# Side-chain chemistry at a minibinder interface with a GOLD domain protein

The starting design was a 63-residue minibinder set against a GOLD domain-containing protein from Verrucomicrobiae. All structures and binding effects described here came from computation, and none was measured.

Target sequence: MKAAVPNSNRLRLARITVCMSLLLVSGWFVRATLNEALSIAFEIAAPYVEKEKFEVREDNWSGEIPAGESKLVRHQLFRGNEYWFWLASSFDTAIVRVEIFDKEGNPAGVESFAEKNKAGVRLLPQKTGIYFIRVTVKAEKKESSDILDWGLVYGYR

Starting binder sequence: QQEEEEEEERGLPPEEKRMLRFFRREGPHPTSIIFTSPIENPEDRAFFEELAERYGVELEYPQ

Backbone model:
């Protein structure tokens, strides 16, 4: 009676473990392919980390929007930190813009750049509190009905 | 002009004046707002829900 029960349970557990491992690996690959815009945003951030001592935050945002539309990210930021937000699209025909507003709706960014599918904005918060980051993604072709990806990464020092 | 914008904002609730600035600045008005933390103040939640309904803006709350 001893040998029959342990062997049966071990085979079932081994099958479950393999199935769960395959699911985790599949999820990882899907996540990696869906985050191409985020990967580019992290690449934009790299020289700021290496040369300017910025620390990239774990929080990030990504998605897809129809060309010509925008989204707001409502996020709390802290006085005493210097922030950069970096925005990218994986489509080199995309034209992106990233802006920051304070809780009153006034422009709060102190420096920015935009180069086709890549953009960034710098903020030195005067107050700890809520800020709005506006992400805009357009297509070069005005008549485009494309749905464009975007990824937003930020860091501080 | 500045006077024309101030007159249009006159008589609106303070929070609505703030959101109107996002819609009237250069660039397309937003189609959604992503919230990275819960809205603790019920008045703020009601305000954003009213603006979302009025302007067709989707609210994306954290899970």
């Amino acid at each position: 009676m001893k040998a029959a029960v342990p062997n049966s349970n071990r085979l079932r557990l081994a099958r479950i473990t393999v199935c769960m491992s395959l699911l985790l690996v599949s999820g990882w690959f899907v996540r990696a392919t869906l985050n191409e815009a985020l990967s580019i945003a992290f690449e934009i951030a790299a020289p700021y980390v290496e040369k300017e001592k910025f620390e990239v935050r774990e929080d990030n945002w990504s998605g897809e929007i129809p060309a010509g539309e925008s989204k707001l990210v409502r996020h709390q930021l802290f006085r005493g930190n210097e922030y950069w937000f970096w925005l990218a699209s994986s489509f080199d025909t995309a034209i992106v813009r990233v802006e920051i507003f304070d809780k009153e709706g006034n422009p709060a960014g102190v420096e920015s750049f935009a180069e086709k599918n890549k953009a960034g904005v710098r903020l030195l918060p005067q107050k700890t509190g809520i800020y709005f980051i506006r992400v805009t993604v357009k297509a070069e072709k005005k008549e485009s009905s494309d749905i464009l990806d975007w990824g937003l990464v930020y860091g501080y020092r | 002009q500045q006077e024309e914008e101030e007159e249009e904002e006159r008589g609106l609730p303070p929070e609505e004046k703030r959101m109107l600035r996002f819609f009237r600045r250069e660039g397309p008005h937003p189609t959604s707002i992503i919230f990275t933390s819960p809205i603790e103040n019920p008045e703020d939640r009601a305000f954003f829900e009213e603006l979302a309904e009025r302007y067709g803006v989707e609210l994306e709350y954290p899970q």

The binder's first strand and its flanking loop residues, T31 to T36, ran alongside target S70 to H75, joined by backbone hydrogen bonds. Binder helix 2 lay over a neighbouring patch, with F22 against target F101 and F132 and R18 salt-bridged to target E104. Each variant was made from, and compared with, the best design up to that point, called the reference.

## Helix 2 and the loop that follows it

The first variant combined R18Y and T31H, and its predicted affinity fell far below that of the reference. R18Y removed the charge that had paired with target E104, while T31H put a ring where threonine had hydrogen-bonded to target E69 and S70. The variant could not be placed reliably on the target, so its contacts were unknown and neither substitution could be singled out.

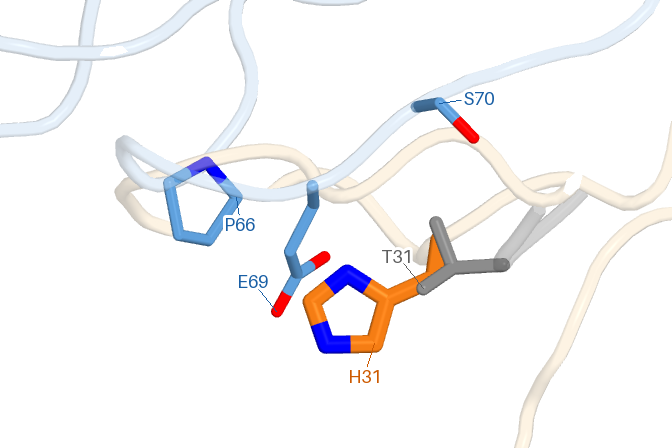
T31H overlaid on the earlier pose near target P66, E69 and S70, with the old side chain gray, the new one orange and target residues blue. Only one of the repeated predictions is pictured each time, with dashes for its possible hydrogen bonds; the discussion ignores those that don't recur across predictions.

The E26L substitution was roughly neutral for predicted affinity. Leucine kept the backbone hydrogen bond to target R134 and added nonpolar contact with F101 and R134. However, binder P28 and H29 lost their backbone hydrogen bonds to target S70, which may have offset the gain. The reference was unchanged.

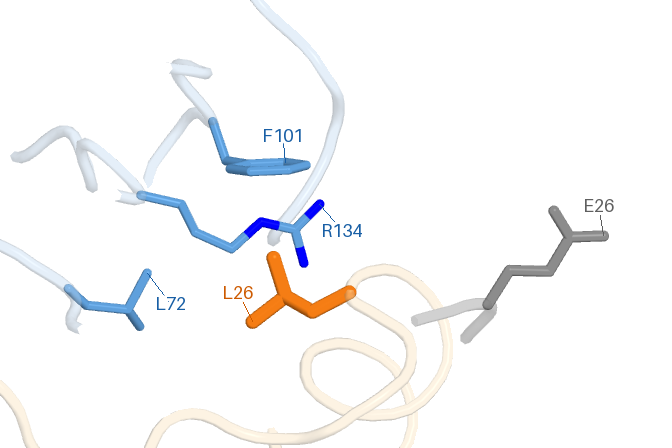
E26L with target L72, F101 and R134, the old binder overlaid on the new pose.

For predicted binding, P30D was severely detrimental. The loop proline had rested against target K71 and L72, and no dependable bound arrangement emerged with aspartate. A carboxylate beside the nonpolar L72 may have been costly to shield from water.

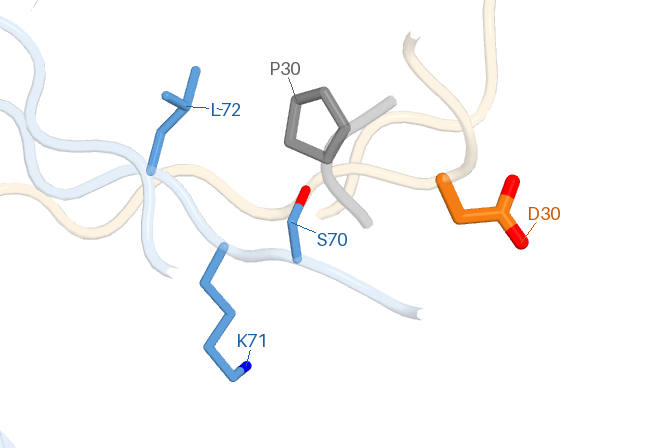
P30D overlaid on the earlier pose beside target S70, K71 and L72.

With R18S, predicted binding improved. Serine gave up the salt bridge to target E104 but still touched that residue and hydrogen-bonded to the backbone of K103. Binder E15 also gained a salt bridge to target R74 and contact with F132. The shorter side chain plausibly let the helix settle differently against the target loop. This variant became the reference.

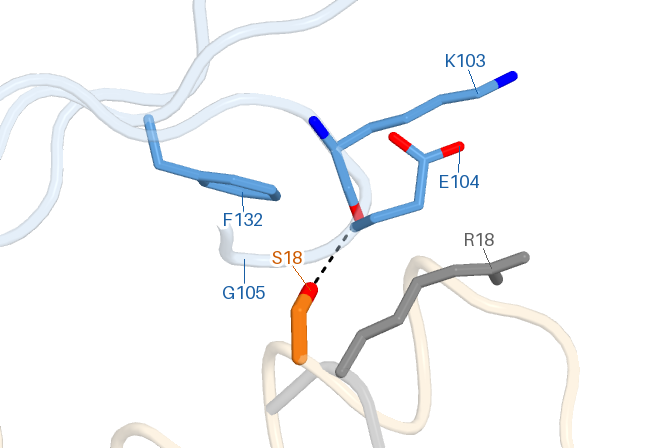
R18S with target K103, E104, G105 and F132.

Under F22M, modelled binding was worse. Phenylalanine had lain against target L72 and F101, and methionine reached both, as well as F132, although binder P14 and E15 lost some contacts. A flexible chain may have filled this hydrophobic patch less well than a flat, rigid ring, despite touching more neighbours. F22 stayed.

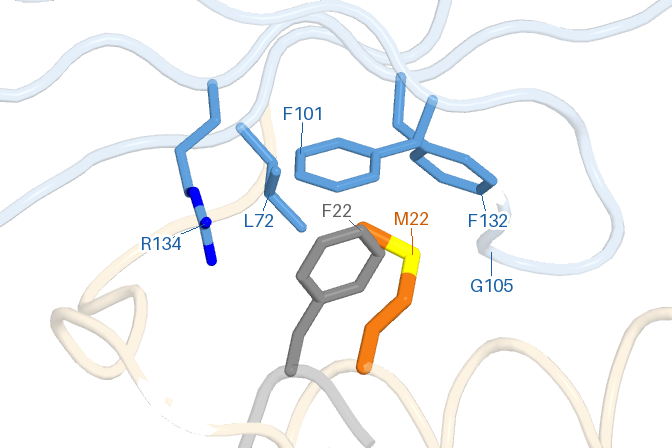
F22M among target L72, F101, G105, F132 and R134.

As a result of P30A, predicted affinity rose. Alanine touched target L72 just as proline had, so the local contact did not explain the gain. Farther off, binder E15 switched its salt bridge from target R74 to K103, and S18 gained a hydrogen bond to E104. A small, uncharged residue may have relaxed the loop without the penalty suspected for aspartate. The new reference carried R18S and P30A.

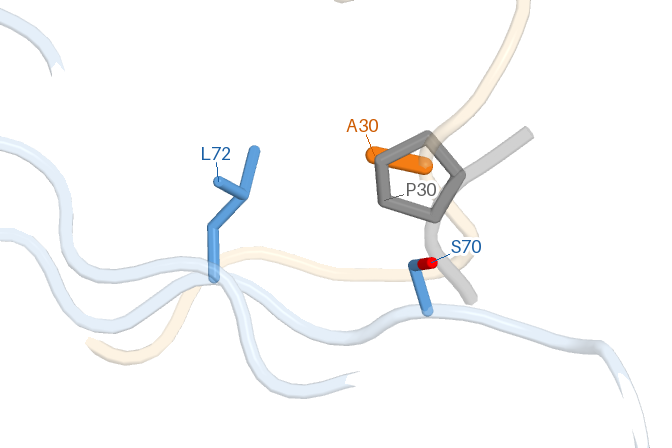
P30A beside target S70 and L72.

## The helix face and strand around target L72 and F132

For S18D with F22L, the prediction was a steep decline in affinity. Aspartate lost serine's hydrogen bond to target E104 and brought a like charge next to it. Leucine touched only target F101, where phenylalanine had spanned L72, E104, G105 and F132. Binder E15 and R21 also lost their salt bridges. Either substitution could have been responsible, and neither was kept.

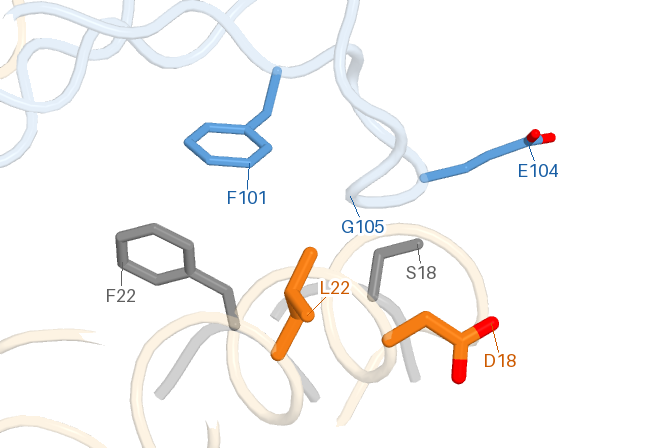
S18D and F22L with target F101, E104 and G105, the old binder overlaid on the new pose.

The pairing of S18N and I33V left predicted affinity about the same. Asparagine touched target E104 without serine's hydrogen bond, and valine only grazed L72 and F132, which isoleucine had contacted firmly. New contacts from binder E26 to target L72 and R134 may have compensated. The reference stood.

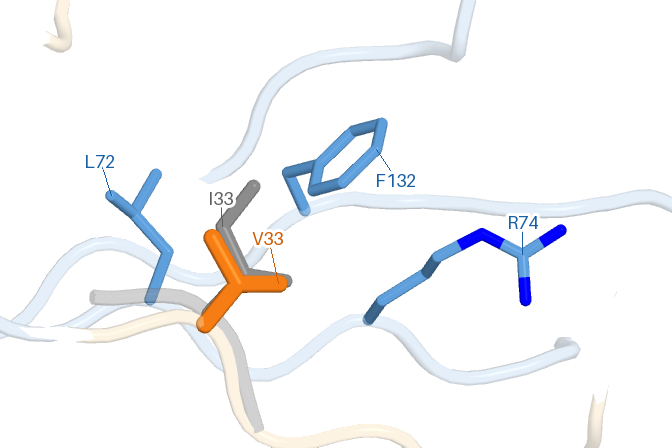
I33V with target L72, R74 and F132.

For modelled binding, F22V was strongly detrimental. Valine reached target L72, F101 and G105 but not E104 or F132, and binder E15 and S18 lost their polar links to the K103–E104 loop. A short, β-branched residue covers less surface and suits a helix poorly, and both properties may have mattered. F22 was retained.

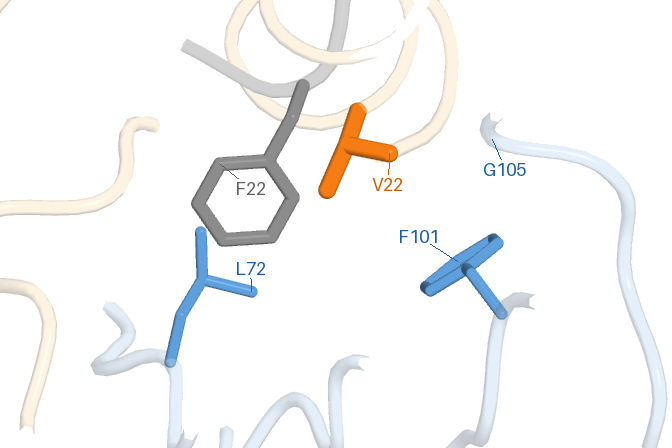
F22V with target L72, F101 and G105, the old binder overlaid on the new pose.

## The paired strand and its neighbours

When I34V and F35G were introduced together, predicted binding suffered greatly. I34 had contacted target K71, V73 and W150 while its backbone paired with L72 and R74, and F35 had lain along R74. The variant's position on the target was too uncertain to read. Both substitutions removed nonpolar surface, and glycine tends to destabilize strands, but their effects could not be separated.

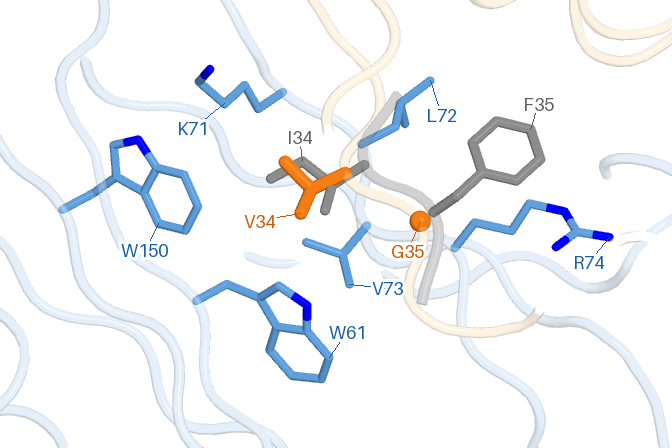
I34V and F35G with target W61, K71, L72, V73, R74 and W150.

Under T36N, predicted binding was much worse. Threonine had nestled against target W61 and H75 and hydrogen-bonded to H75 and the backbone of R74. Asparagine hydrogen-bonded to W61 and H75, but the close packing and the bonds to R74 disappeared. Threonine's combination of a methyl and a hydroxyl group probably fitted this end of the strand better, and it was kept.

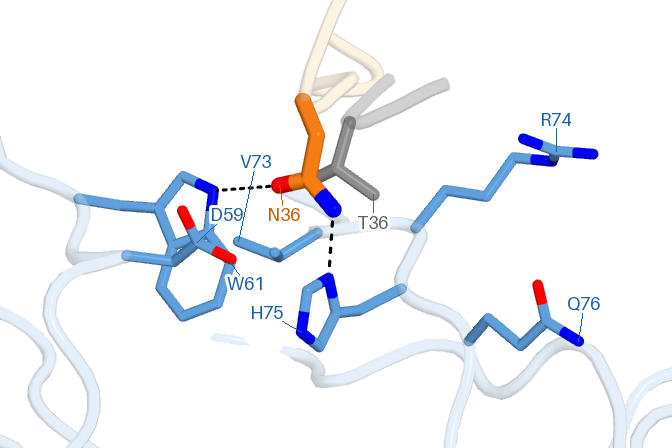
T36N with target D59, W61, V73, R74, H75 and Q76.

As a result of E26L and F35L together, computed affinity increased. L26 gave up the salt bridge that glutamate now made with target R134, kept contact with F101 and added G105. L35 lay along target R74 as phenylalanine had, and binder F48 now reached R74 too, perhaps using the freed space. E26L had been neutral alone, but in an earlier background, so the credit could not be assigned to either substitution. Both joined R18S and P30A in the reference.

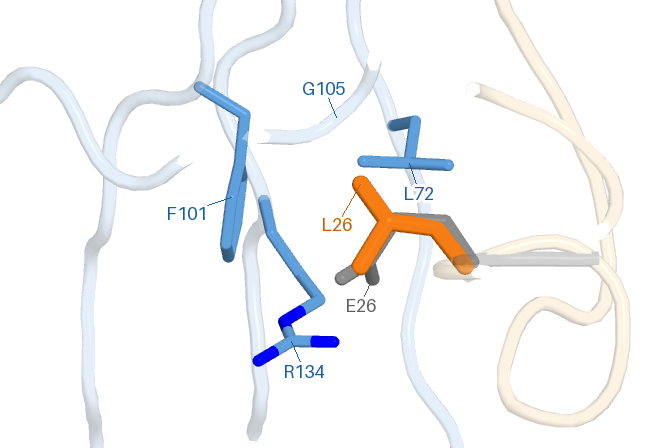
E26L with target L72, F101, G105 and R134.

## Contacts around target E69, K71 and N106

For T31S, predicted affinity showed no real departure from the reference. Serine preserved the hydrogen bond to target E69 and the backbone pairing with S70, suggesting that threonine's methyl group added little here. The reference kept T31.

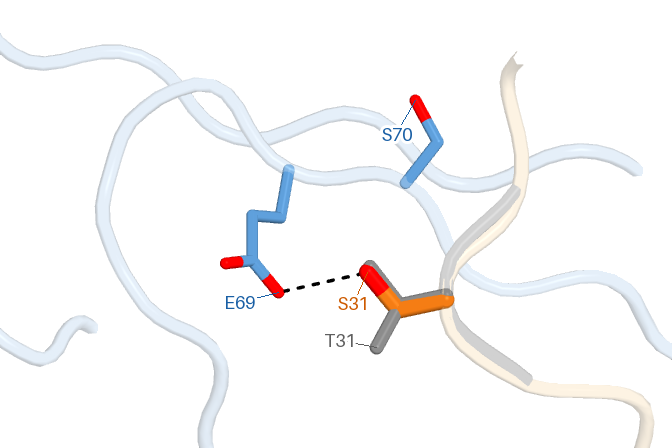
T31S with target E69 and S70.

The combination of R25K and T31S was also about neutral for predicted affinity. Like arginine, lysine hydrogen-bonded to target N106 and the E104 backbone while lying against G105, and S31 again reproduced threonine's bonds. Each replacement offered similar donor chemistry, and neither was carried forward.

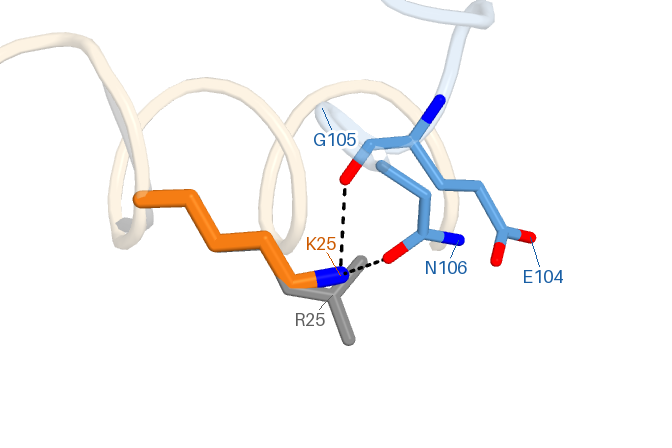
R25K with target E104, G105 and N106.

For predicted binding, F22W with S32Q was detrimental. Tryptophan covered phenylalanine's partners, target L72, E104 and F132, and added G105, but lost a backbone hydrogen bond to E104. Binder S18 also lost its side-chain-level hold on that loop, bonding to the K103 backbone instead. Glutamine kept serine's hydrogen bonds to target K71 and L72. The larger ring may have displaced the helix, although S32Q could not be cleared. The reference was unchanged.

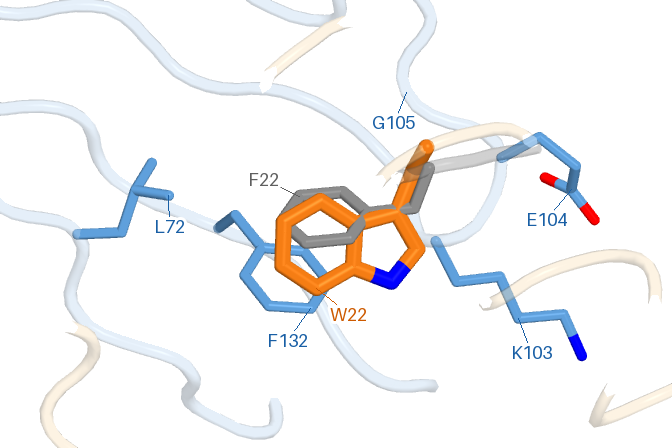
F22W with target L72, K103, E104, G105 and F132.

With S32M and E60D, modelled binding was essentially unaffected. Methionine exchanged serine's hydrogen bond to target K71 for nonpolar contact and kept the backbone pairing with L72. The shorter D60 lost the salt bridge to K71. Those polar links appeared dispensable, unless the new packing made up for them. Neither substitution was adopted.

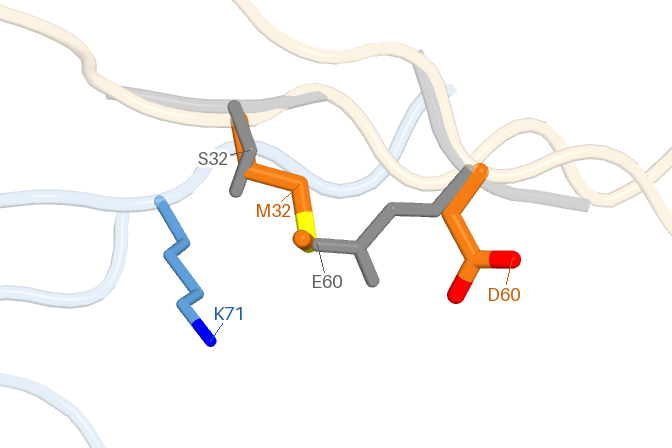
S32M and E60D beside target K71.

Under R25K alone, predicted binding was about the same. Lysine again matched arginine's contacts with target E104, G105 and N106, suggesting that either long, basic side chain could serve.

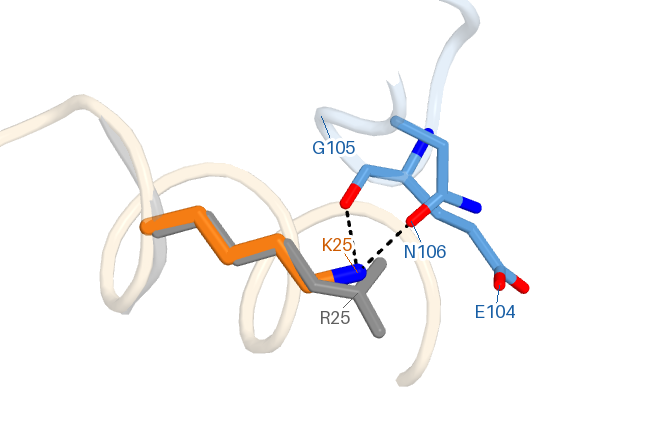
R25K on its own with target E104, G105 and N106.

## The interface as a whole

The best design carried R18S, E26L, P30A and F35L. Its predicted binding was far better than that of the starting design, and its interface was modelled with confidence.

Final binder sequence: QQEEEEEEERGLPPEEKSMLRFFRRLGPHATSIILTSPIENPEDRAFFEELAERYGVELEYPQ

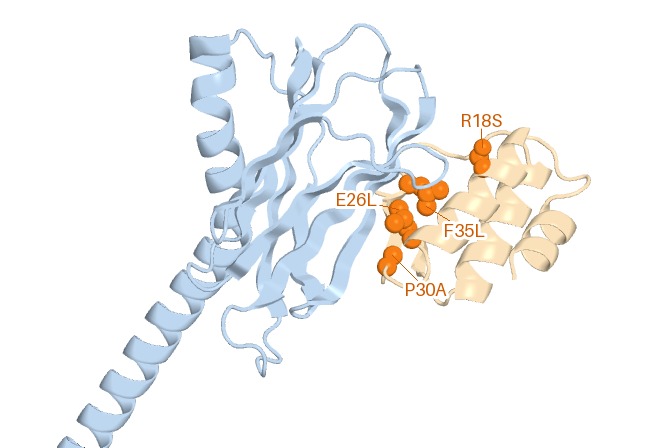
The final complex, with the target pale blue, the binder pale orange and the side chains that differ from the start as orange spheres.

For this target, the predictions favored a binder strand paired with target S70 to R74, ending in threonine at position 36 against W61 and H75. They favored nonpolar side chains along that strand: I33 toward target L72 and F132, I34 toward V73 and W150, and leucine at 35 along R74. On the helix, they favored phenylalanine at 22 over target L72 and F132, a small hydroxyl-bearing residue at 18 beside K103 and E104, and leucine at 26 near F101, though L26 helped only in a variant that also had L35. Alanine was preferred at loop position 30.

Binder positions 25 and 31 accepted conservative exchanges, and 32 and 60 tolerated a joint change. The predictions argued against aspartate at 30, asparagine at 36 and trimming 34 and 35 together, and every variant that replaced F22 was predicted to bind less well.